Edits to a helical minibinder against yeast Dss4

A tryptophan on a short helix is the most distinctive residue of this site on Dss4, a protein of Saccharomyces cerevisiae. Beside it lies a largely hydrophobic patch bordered by polar loops. The binder is a helical miniprotein of 89 residues. All structures here are computed, and every effect on binding is an estimate that no experiment has checked.

Target sequence: MSKATCSFEGCHSAVITINDDNIINLPEQVHSEFKLLENRTMRDATPSESNFLVVPDVWDFDNVGVSREIPSSILGDLSDKSDFVFEYGNSSWKIKKCLKYLICADCDKGPIGIICKVQDQTKNEERVLHLLSLRSLQIMGRN

Starting binder: SPKLSEEEARRVLEQLRALVGRYAERAAREGPGAKIDQRKLRRILAILIRRGQRKKKQESAEDMDIEAKFMLNYQWKKLKRELEALEAQ

The predicted pose of the binder on its target:
């Protein structure tokens, strides 16, 4: 099992143990639109997509906190982003709104992910999910 | 079972941190061989962690305490690490 740790020099606090079944792919634009932290040592990779980890249970996080505010330029209805869609739990979900940023609780660096409102595209059900950007973190363990 | 407010969760965690702090100070002052009731502390911590982990598992937009949940989780994980470090001595 791989682990994700804070990528900031001098921190490296454990963030979560990665459940490979919960890894999703989102368009590259998700990372840039939310101005998520880039891990400078993990540059290249797939050109059009970015990997995120869905964390449905807050208690699965180790050293993760939330930011108090999100800049108003990032807040808003994301319905116009038709490709902000991912597959999770046998459903297709669309990101509707960013509610909070996730940060490292030990050093306050980030953002390393988002808390978002998502909508099931078939059933029109909404829920809140926590999405952790693997590009914002240092991945340890199996390579 | 009743929900914990953010204020109540913070107070409980502060009390537990103070207890662990006094415990660590006593162990440091008495040196090697200091008596530590680790079984009692571990039992209490396990109960509180389970209660925290069971509450509010169903995430929803109506949950007004999301910041409190993250703070509670972080403080519990930090306390757990502190107790594990004491046991490793």
């Amino acid at each position: 099992m791989s682990k994700a740790t804070c990528s900031f020099e001098g921190c490296h606090s454990a963030v979560i143990t990665i459940n490979d079944d919960n890894i999703i792919n989102l368009p590259e634009q998700v990372h840039s639109e939310f101005k998520l932290l880039e891990n400078r040592t993990m540059r290249d990779a797939t050109p059009s997509e970015s990997n995120f980890l869905v964390v449905p249970d807050v208690w699965d996080f180790d050293n993760v906190g939330v930011s108090r505010e999100i800049p108003s330029s990032i807040l808003g209805d994301l319905s116009d982003k038709s490709d902000f869609v991912f597959e999770y739990g046998n459903s297709s979900w669309k990101i509707k709104k960013c509610l909070k940023y996730l940060i490292c609780a030990d050093c306050d660096k980030g953002p390393i992910g988002i808390i978002c409102k998502v909508q099931d595209q078939t059933k029109n059900e909404e829920r809140v999910l926590h999405l952790l950007s693997l590009r914002s973190l240092q991945i340890m363990g199996r390579n | 079972s009743p929900k914990l407010s953010e204020e109540e969760a913070r107070r409980v965690l502060e009390q537990l941190r103070a207890l662990v702090g006094r415990y660590a100070e006593r162990a440091a002052r008495e040196g090697p061989g200091a008596k530590i009731d680790q079984r009692k502390l571990r039992r209490i911590l396990a109960i509180l962690i389970r209660r925290g982990q069971r509450k509010k598992k169903q995430e929803s937009a109506e949950d007004m305490d999301i910041e409190a949940k993250f703070m509670l989780n972080y403080q519990w994980k930090k306390l757990k690490r502190e107790l594990e470090a004491l046991e490793a001595q």

The binder's fourth helix initially supplies most contacts. Its Phe70 sits among target Val58, Phe61, Val64, Gly65, Val66, Leu102, Ile115 and His130. Each mutant carries edits to the parent, the best binder design so far.

(1) Changing glycine 52 to tyrosine, asparagine 73 to leucine and tyrosine 74 to asparagine is predicted to impair binding. In the parent, Gly52 hydrogen-bonds to target Trp59, Asn73 to the target backbone at Val58 and Phe61, and Tyr74 to target Asp106. Leucine cannot form side-chain hydrogen bonds and asparagine lacks tyrosine's reach, but the mutant has no reliable placement from which to assign blame.

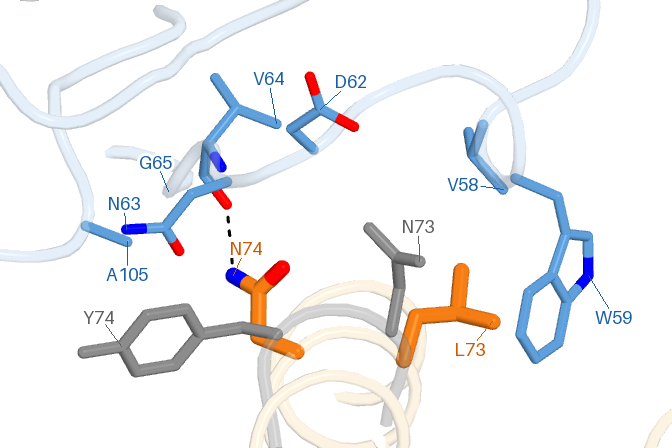
Edits at binder positions 73 and 74 near target Val58, Trp59 and Asn63, with old side chains gray, new ones orange and target residues blue. In every panel, a dashed line is a polar contact in that particular model; the description keeps to bonds found in a majority of the models.

(2) Glutamine 53 to leucine, lysine 55 to tryptophan and alanine 61 to valine are together expected to enhance affinity. Trp55 lies against target Trp59, which lysine did not steadily reach, while Leu53 and Val61 make no lasting contact. Aromatic packing may contribute, although no edit is isolated. This mutant becomes the parent.

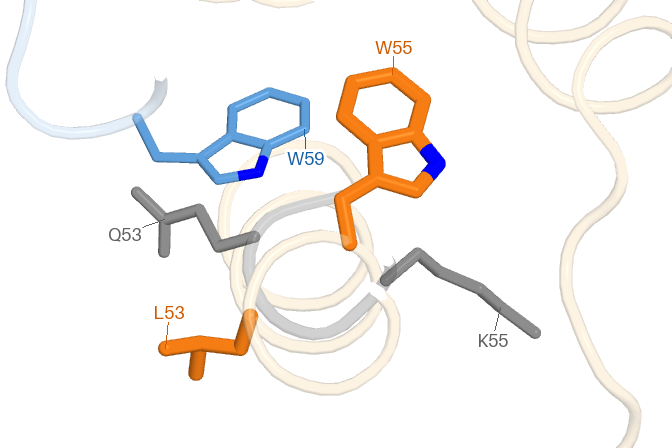
Edits at binder positions 53 and 55, with target Trp59.

(3) Glutamate 67 to glycine, lysine 69 to isoleucine and phenylalanine 70 to tyrosine give a large predicted loss. Glycine removes the parent's salt bridges to target Arg68 and Lys100 and may loosen the helix. Isoleucine replaces a side chain resting on target Val58, and tyrosine adds a hydroxyl that the hydrophobic patch may accommodate poorly. With the bound geometry uncertain, any of these could matter.

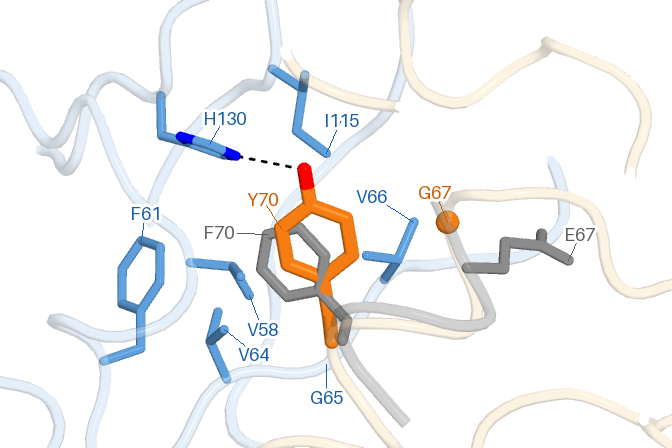
Edits at binder positions 67 and 70, with target Phe61, Val66 and Ile115.

(4) With tryptophan 55 to methionine, glutamate 59 to isoleucine and lysine 69 to phenylalanine, the mutant is expected to be a much weaker binder. The parent's Trp55 and Lys69 touch target Trp59 and Val58 respectively, and no dependable complex emerges without them. Losing Lys69 is shared with the previous mutant, which is suggestive but inconclusive.

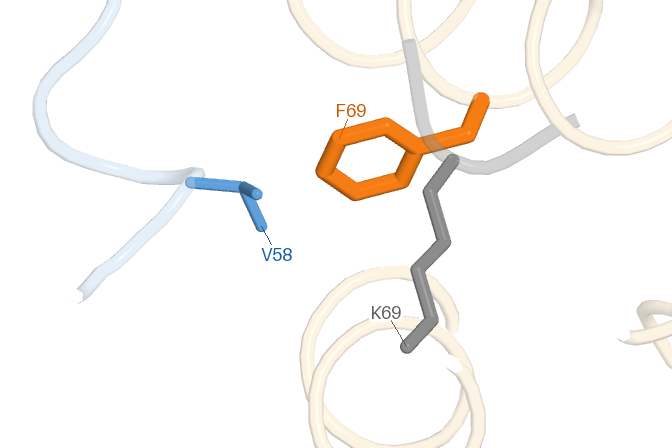
Binder lysine 69 to phenylalanine, beside target Val58.

(5) Tryptophan 55 to tyrosine and lysine 56 to tryptophan leave predicted binding about the same. Tyr55 loses contact with target Trp59, but Trp56 keeps lysine's contact there, and binder Lys57 and Val61 join in. These additions may offset lost contacts with target Ile115 and Arg68. The parent stays.

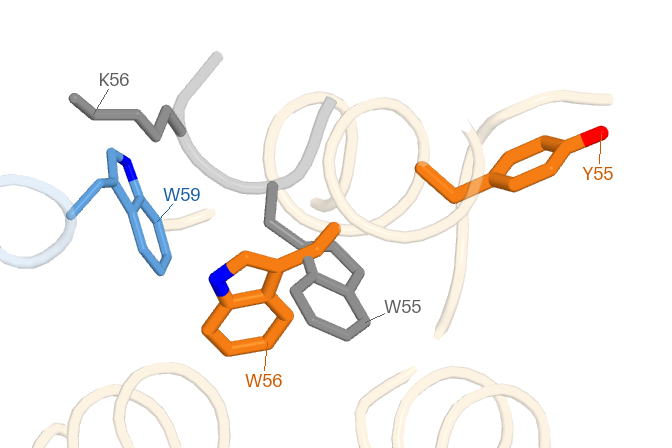
Edits at binder positions 55 and 56 near target Trp59, with the parent overlaid on the new pose.

(6) Tryptophan 55 to serine and alanine 68 to threonine are expected to have little effect on affinity. Neither new residue holds the target, and binder Met64 meets target Trp59 as positions 55 and 56 release it. Binder Trp55 thus appears dispensable, though the parent is retained.

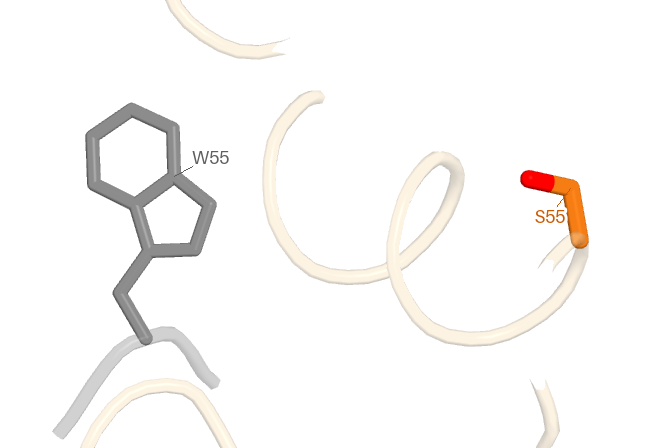
Binder tryptophan 55 to serine, with the parent overlaid on the new pose.

(7) Glutamate 59 to methionine, asparagine 73 to isoleucine and tyrosine 74 to methionine bring no clear predicted change. Ile73 still touches target Val58 and Trp59, Met74 lies against target Phe61, Asn63 and Val64, and Met59 makes no steady contact. Nonpolar packing may compensate for the hydrogen bonds lost at positions 73 and 74. The edits are not kept.

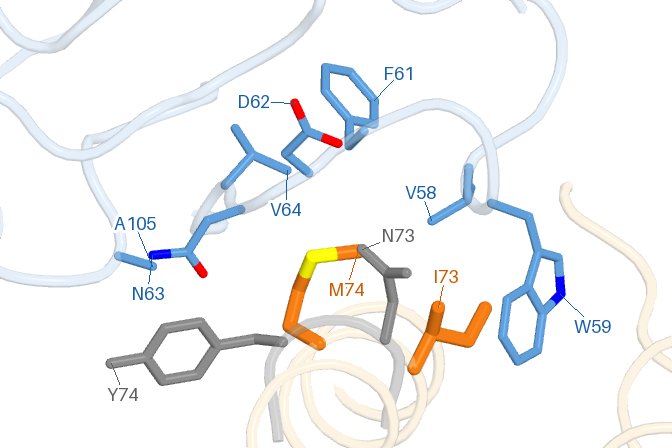
Edits at binder positions 73 and 74, with target Val58, Trp59, Phe61 and Asn63.

(8) After alanine 9 to leucine, tryptophan 55 to lysine and alanine 68 to serine, expected affinity is similar. None of the new side chains engages the target, and binder Ile49 and Val61 take over at target Trp59. Binder Glu62 also nears the like-charged target Asp57, without an evident net penalty. The parent stands.

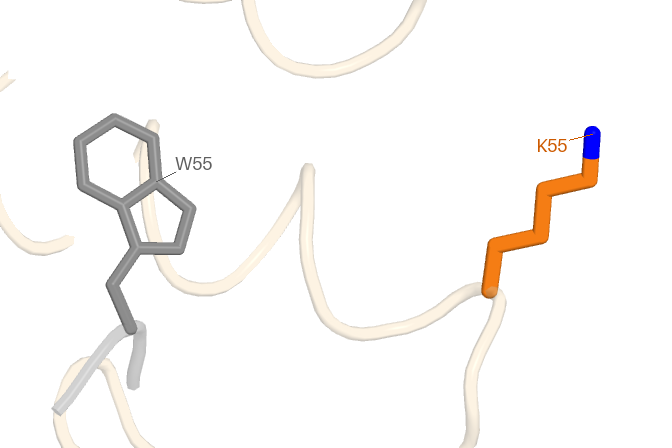
Binder tryptophan 55 to lysine, with the parent overlaid on the new pose.

(9) Tryptophan 55 to proline, glutamate 59 to aspartate and asparagine 73 to lysine are expected to reduce affinity. Proline may disrupt the third helix, and lysine is unlikely to reproduce Asn73's hydrogen bonds to the target backbone. Both remain inferences, since the mutant cannot be placed reliably.

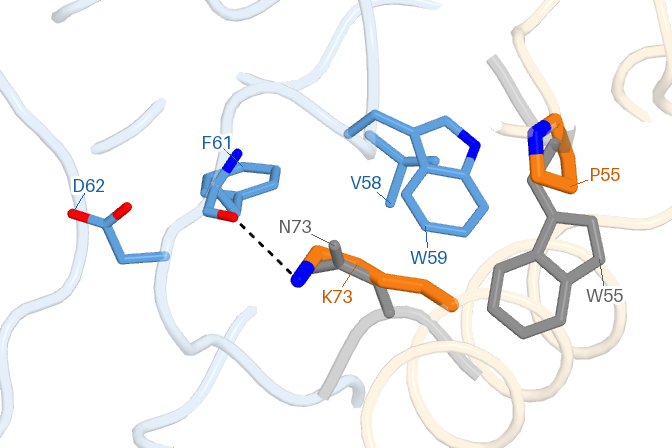
Edits at binder positions 55 and 73, with target Val58, Trp59 and Phe61.

(10) Isoleucine 66 to methionine and tyrosine 74 to leucine are predicted to be roughly neutral. Met66 keeps target Ile115 and adds Lys100. Leu74 retains packing against target Asn63 and Ala105 without bonding to Asp106, again suggesting that this hydrogen bond is optional. The parent is unchanged.

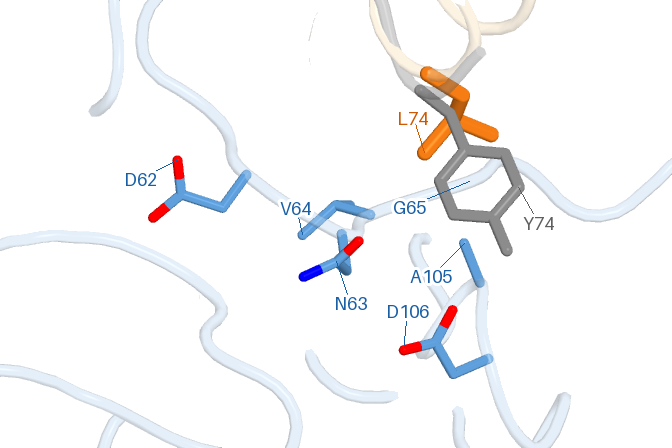
Binder tyrosine 74 to leucine, with target Asn63, Ala105 and Asp106.

(11) Tryptophan 55 to serine and valine 61 to alanine are predicted to improve binding. Neither new residue makes a steady contact, so local interactions do not explain the gain. The binder shifts, bringing its Arg42 to target Trp59 and its Asp63 to target Lys100, while its Lys56, Ile66 and Arg81 each lose a contact. Both edits pass into the parent.

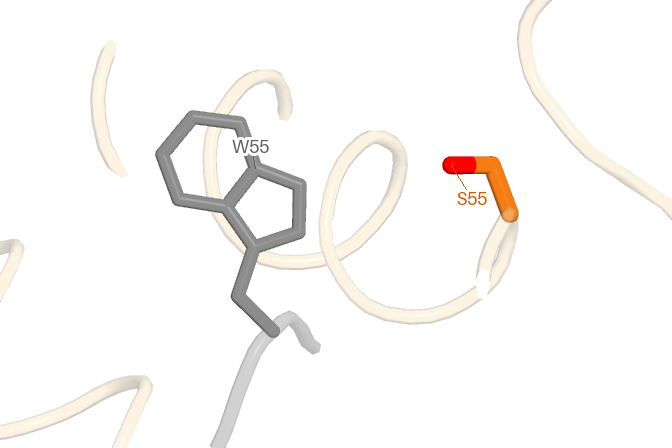
Binder tryptophan 55 to serine, with the earlier binder superimposed on the mutant's pose.

(12) Lysine 57 to serine, isoleucine 66 to leucine and glutamate 67 to valine are expected to reduce affinity sharply. In the parent, Lys57 only grazes target Arg68, Ile66 rests on target Leu99 and Lys100, and Glu67 forms a salt bridge with that arginine. No trustworthy pose results. As in mutant 3, removing the negative charge beside basic target residues is a plausible cause.

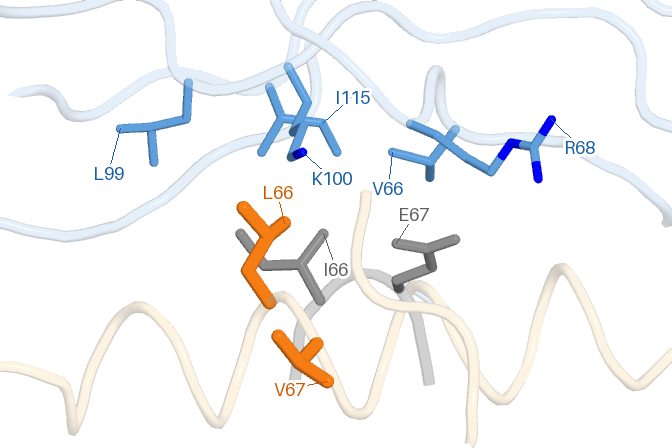
Edits at binder positions 66 and 67, with target Arg68, Leu99 and Lys100.

(13) Arginine 17 to lysine, lysine 57 to phenylalanine and tryptophan 76 to phenylalanine yield a large predicted gain. Phe57 now packs against target Trp59, whereas Lys17 and Phe76 have no steady target partner. The pose shifts so that binder Gln58 and Ala61 also touch this tryptophan and Glu62 hydrogen-bonds to it, while binder Arg42 and Asp63 lose their contacts. Surrounding the large indole ring may explain the result, although the edits are not tested separately. All three are carried forward.

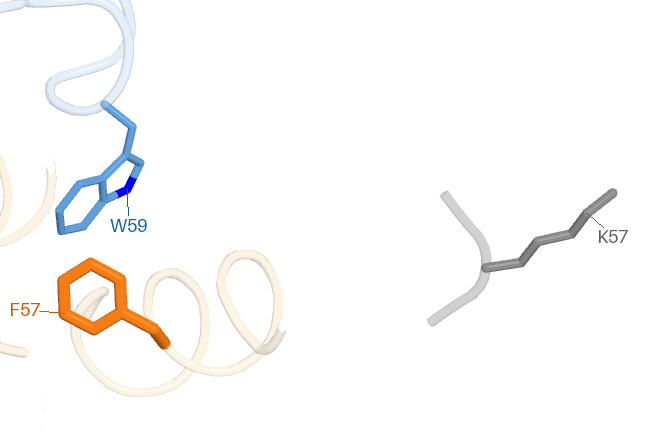
Binder lysine 57 to phenylalanine near target Trp59, with the parent overlaid on the new pose.

(14) With glutamine 58 to leucine and tyrosine 74 to arginine, the mutant is expected to be a weaker binder. Leu58 still touches target Trp59, but binder Glu62 loses its hydrogen bond there. Arg74 keeps only target Ala105, losing Asn63 and forming no salt bridge with Asp106 despite its positive charge. Either loss could be responsible.

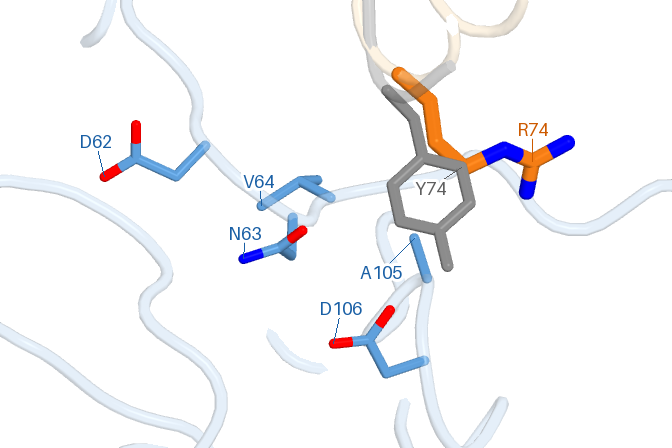
Binder tyrosine 74 to arginine, with target Asn63, Ala105 and Asp106.

(15) Glycine 21 to glutamate, alanine 28 to lysine and glutamine 75 to asparagine make little predicted difference. None of these positions steadily touches the target before or after, and only the contact of binder Phe70 with target Gly65 lapses. The parent remains.

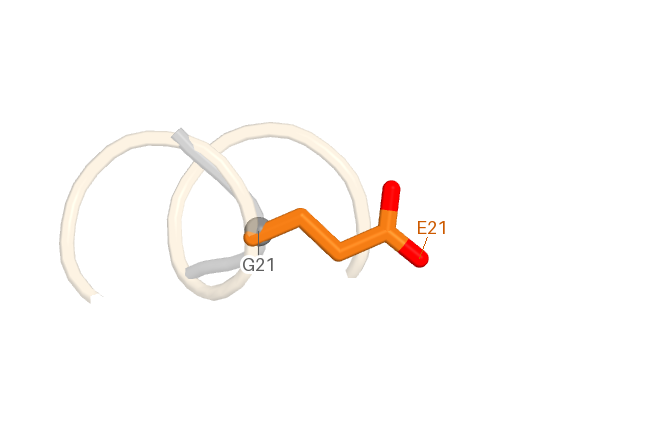
Binder glycine 21 to glutamate.

Mutant 13 is the best design, predicted to bind far better than the starting binder through a confidently modelled interface. It differs from the start by Lys17, Leu53, Ser55, Phe57 and Phe76.

Final binder: SPKLSEEEARRVLEQLKALVGRYAERAAREGPGAKIDQRKLRRILAILIRRGLRSKFQESAEDMDIEAKFMLNYQFKKLKRELEALEAQ

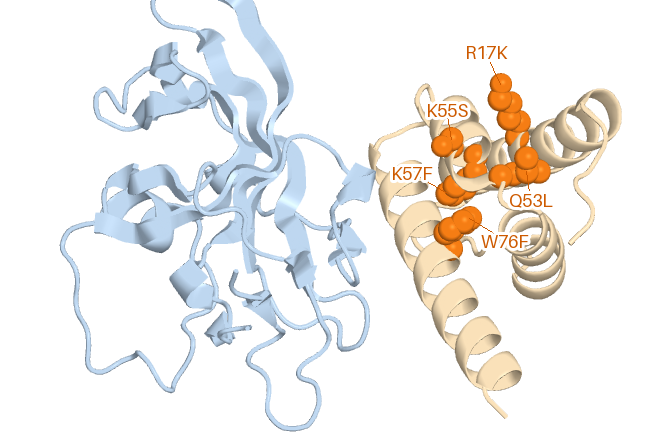
The final complex, with the target pale blue, the binder pale orange and side chains that differ from the start as orange spheres.

The predictions favor a binder whose fourth helix places Phe70 in the hydrophobic patch, acidic Glu67 near target Lys100 or Arg68, and Lys69 along target Val58. Every mutant altering these three fares much worse, though always with several edits at once. Binder Asn73 and Lys77 hydrogen-bond to the target backbone, while binder Tyr23 and Arg81 bond to target Arg68 and Asn63 respectively. Position 73 appears to tolerate isoleucine, although mutants carrying leucine or lysine there lose ground. Position 74 seems to need a sizeable uncharged packing group, such as tyrosine, methionine or leucine, rather than asparagine or arginine.

At target Trp59, the predictions favor a cluster from the third helix, with aromatic Phe57, packing from Gln58 and Ala61, and a hydrogen bond from Glu62. Bulk at binder position 55 appears unnecessary, and introducing proline or glycine into the contacting helices is probably best avoided.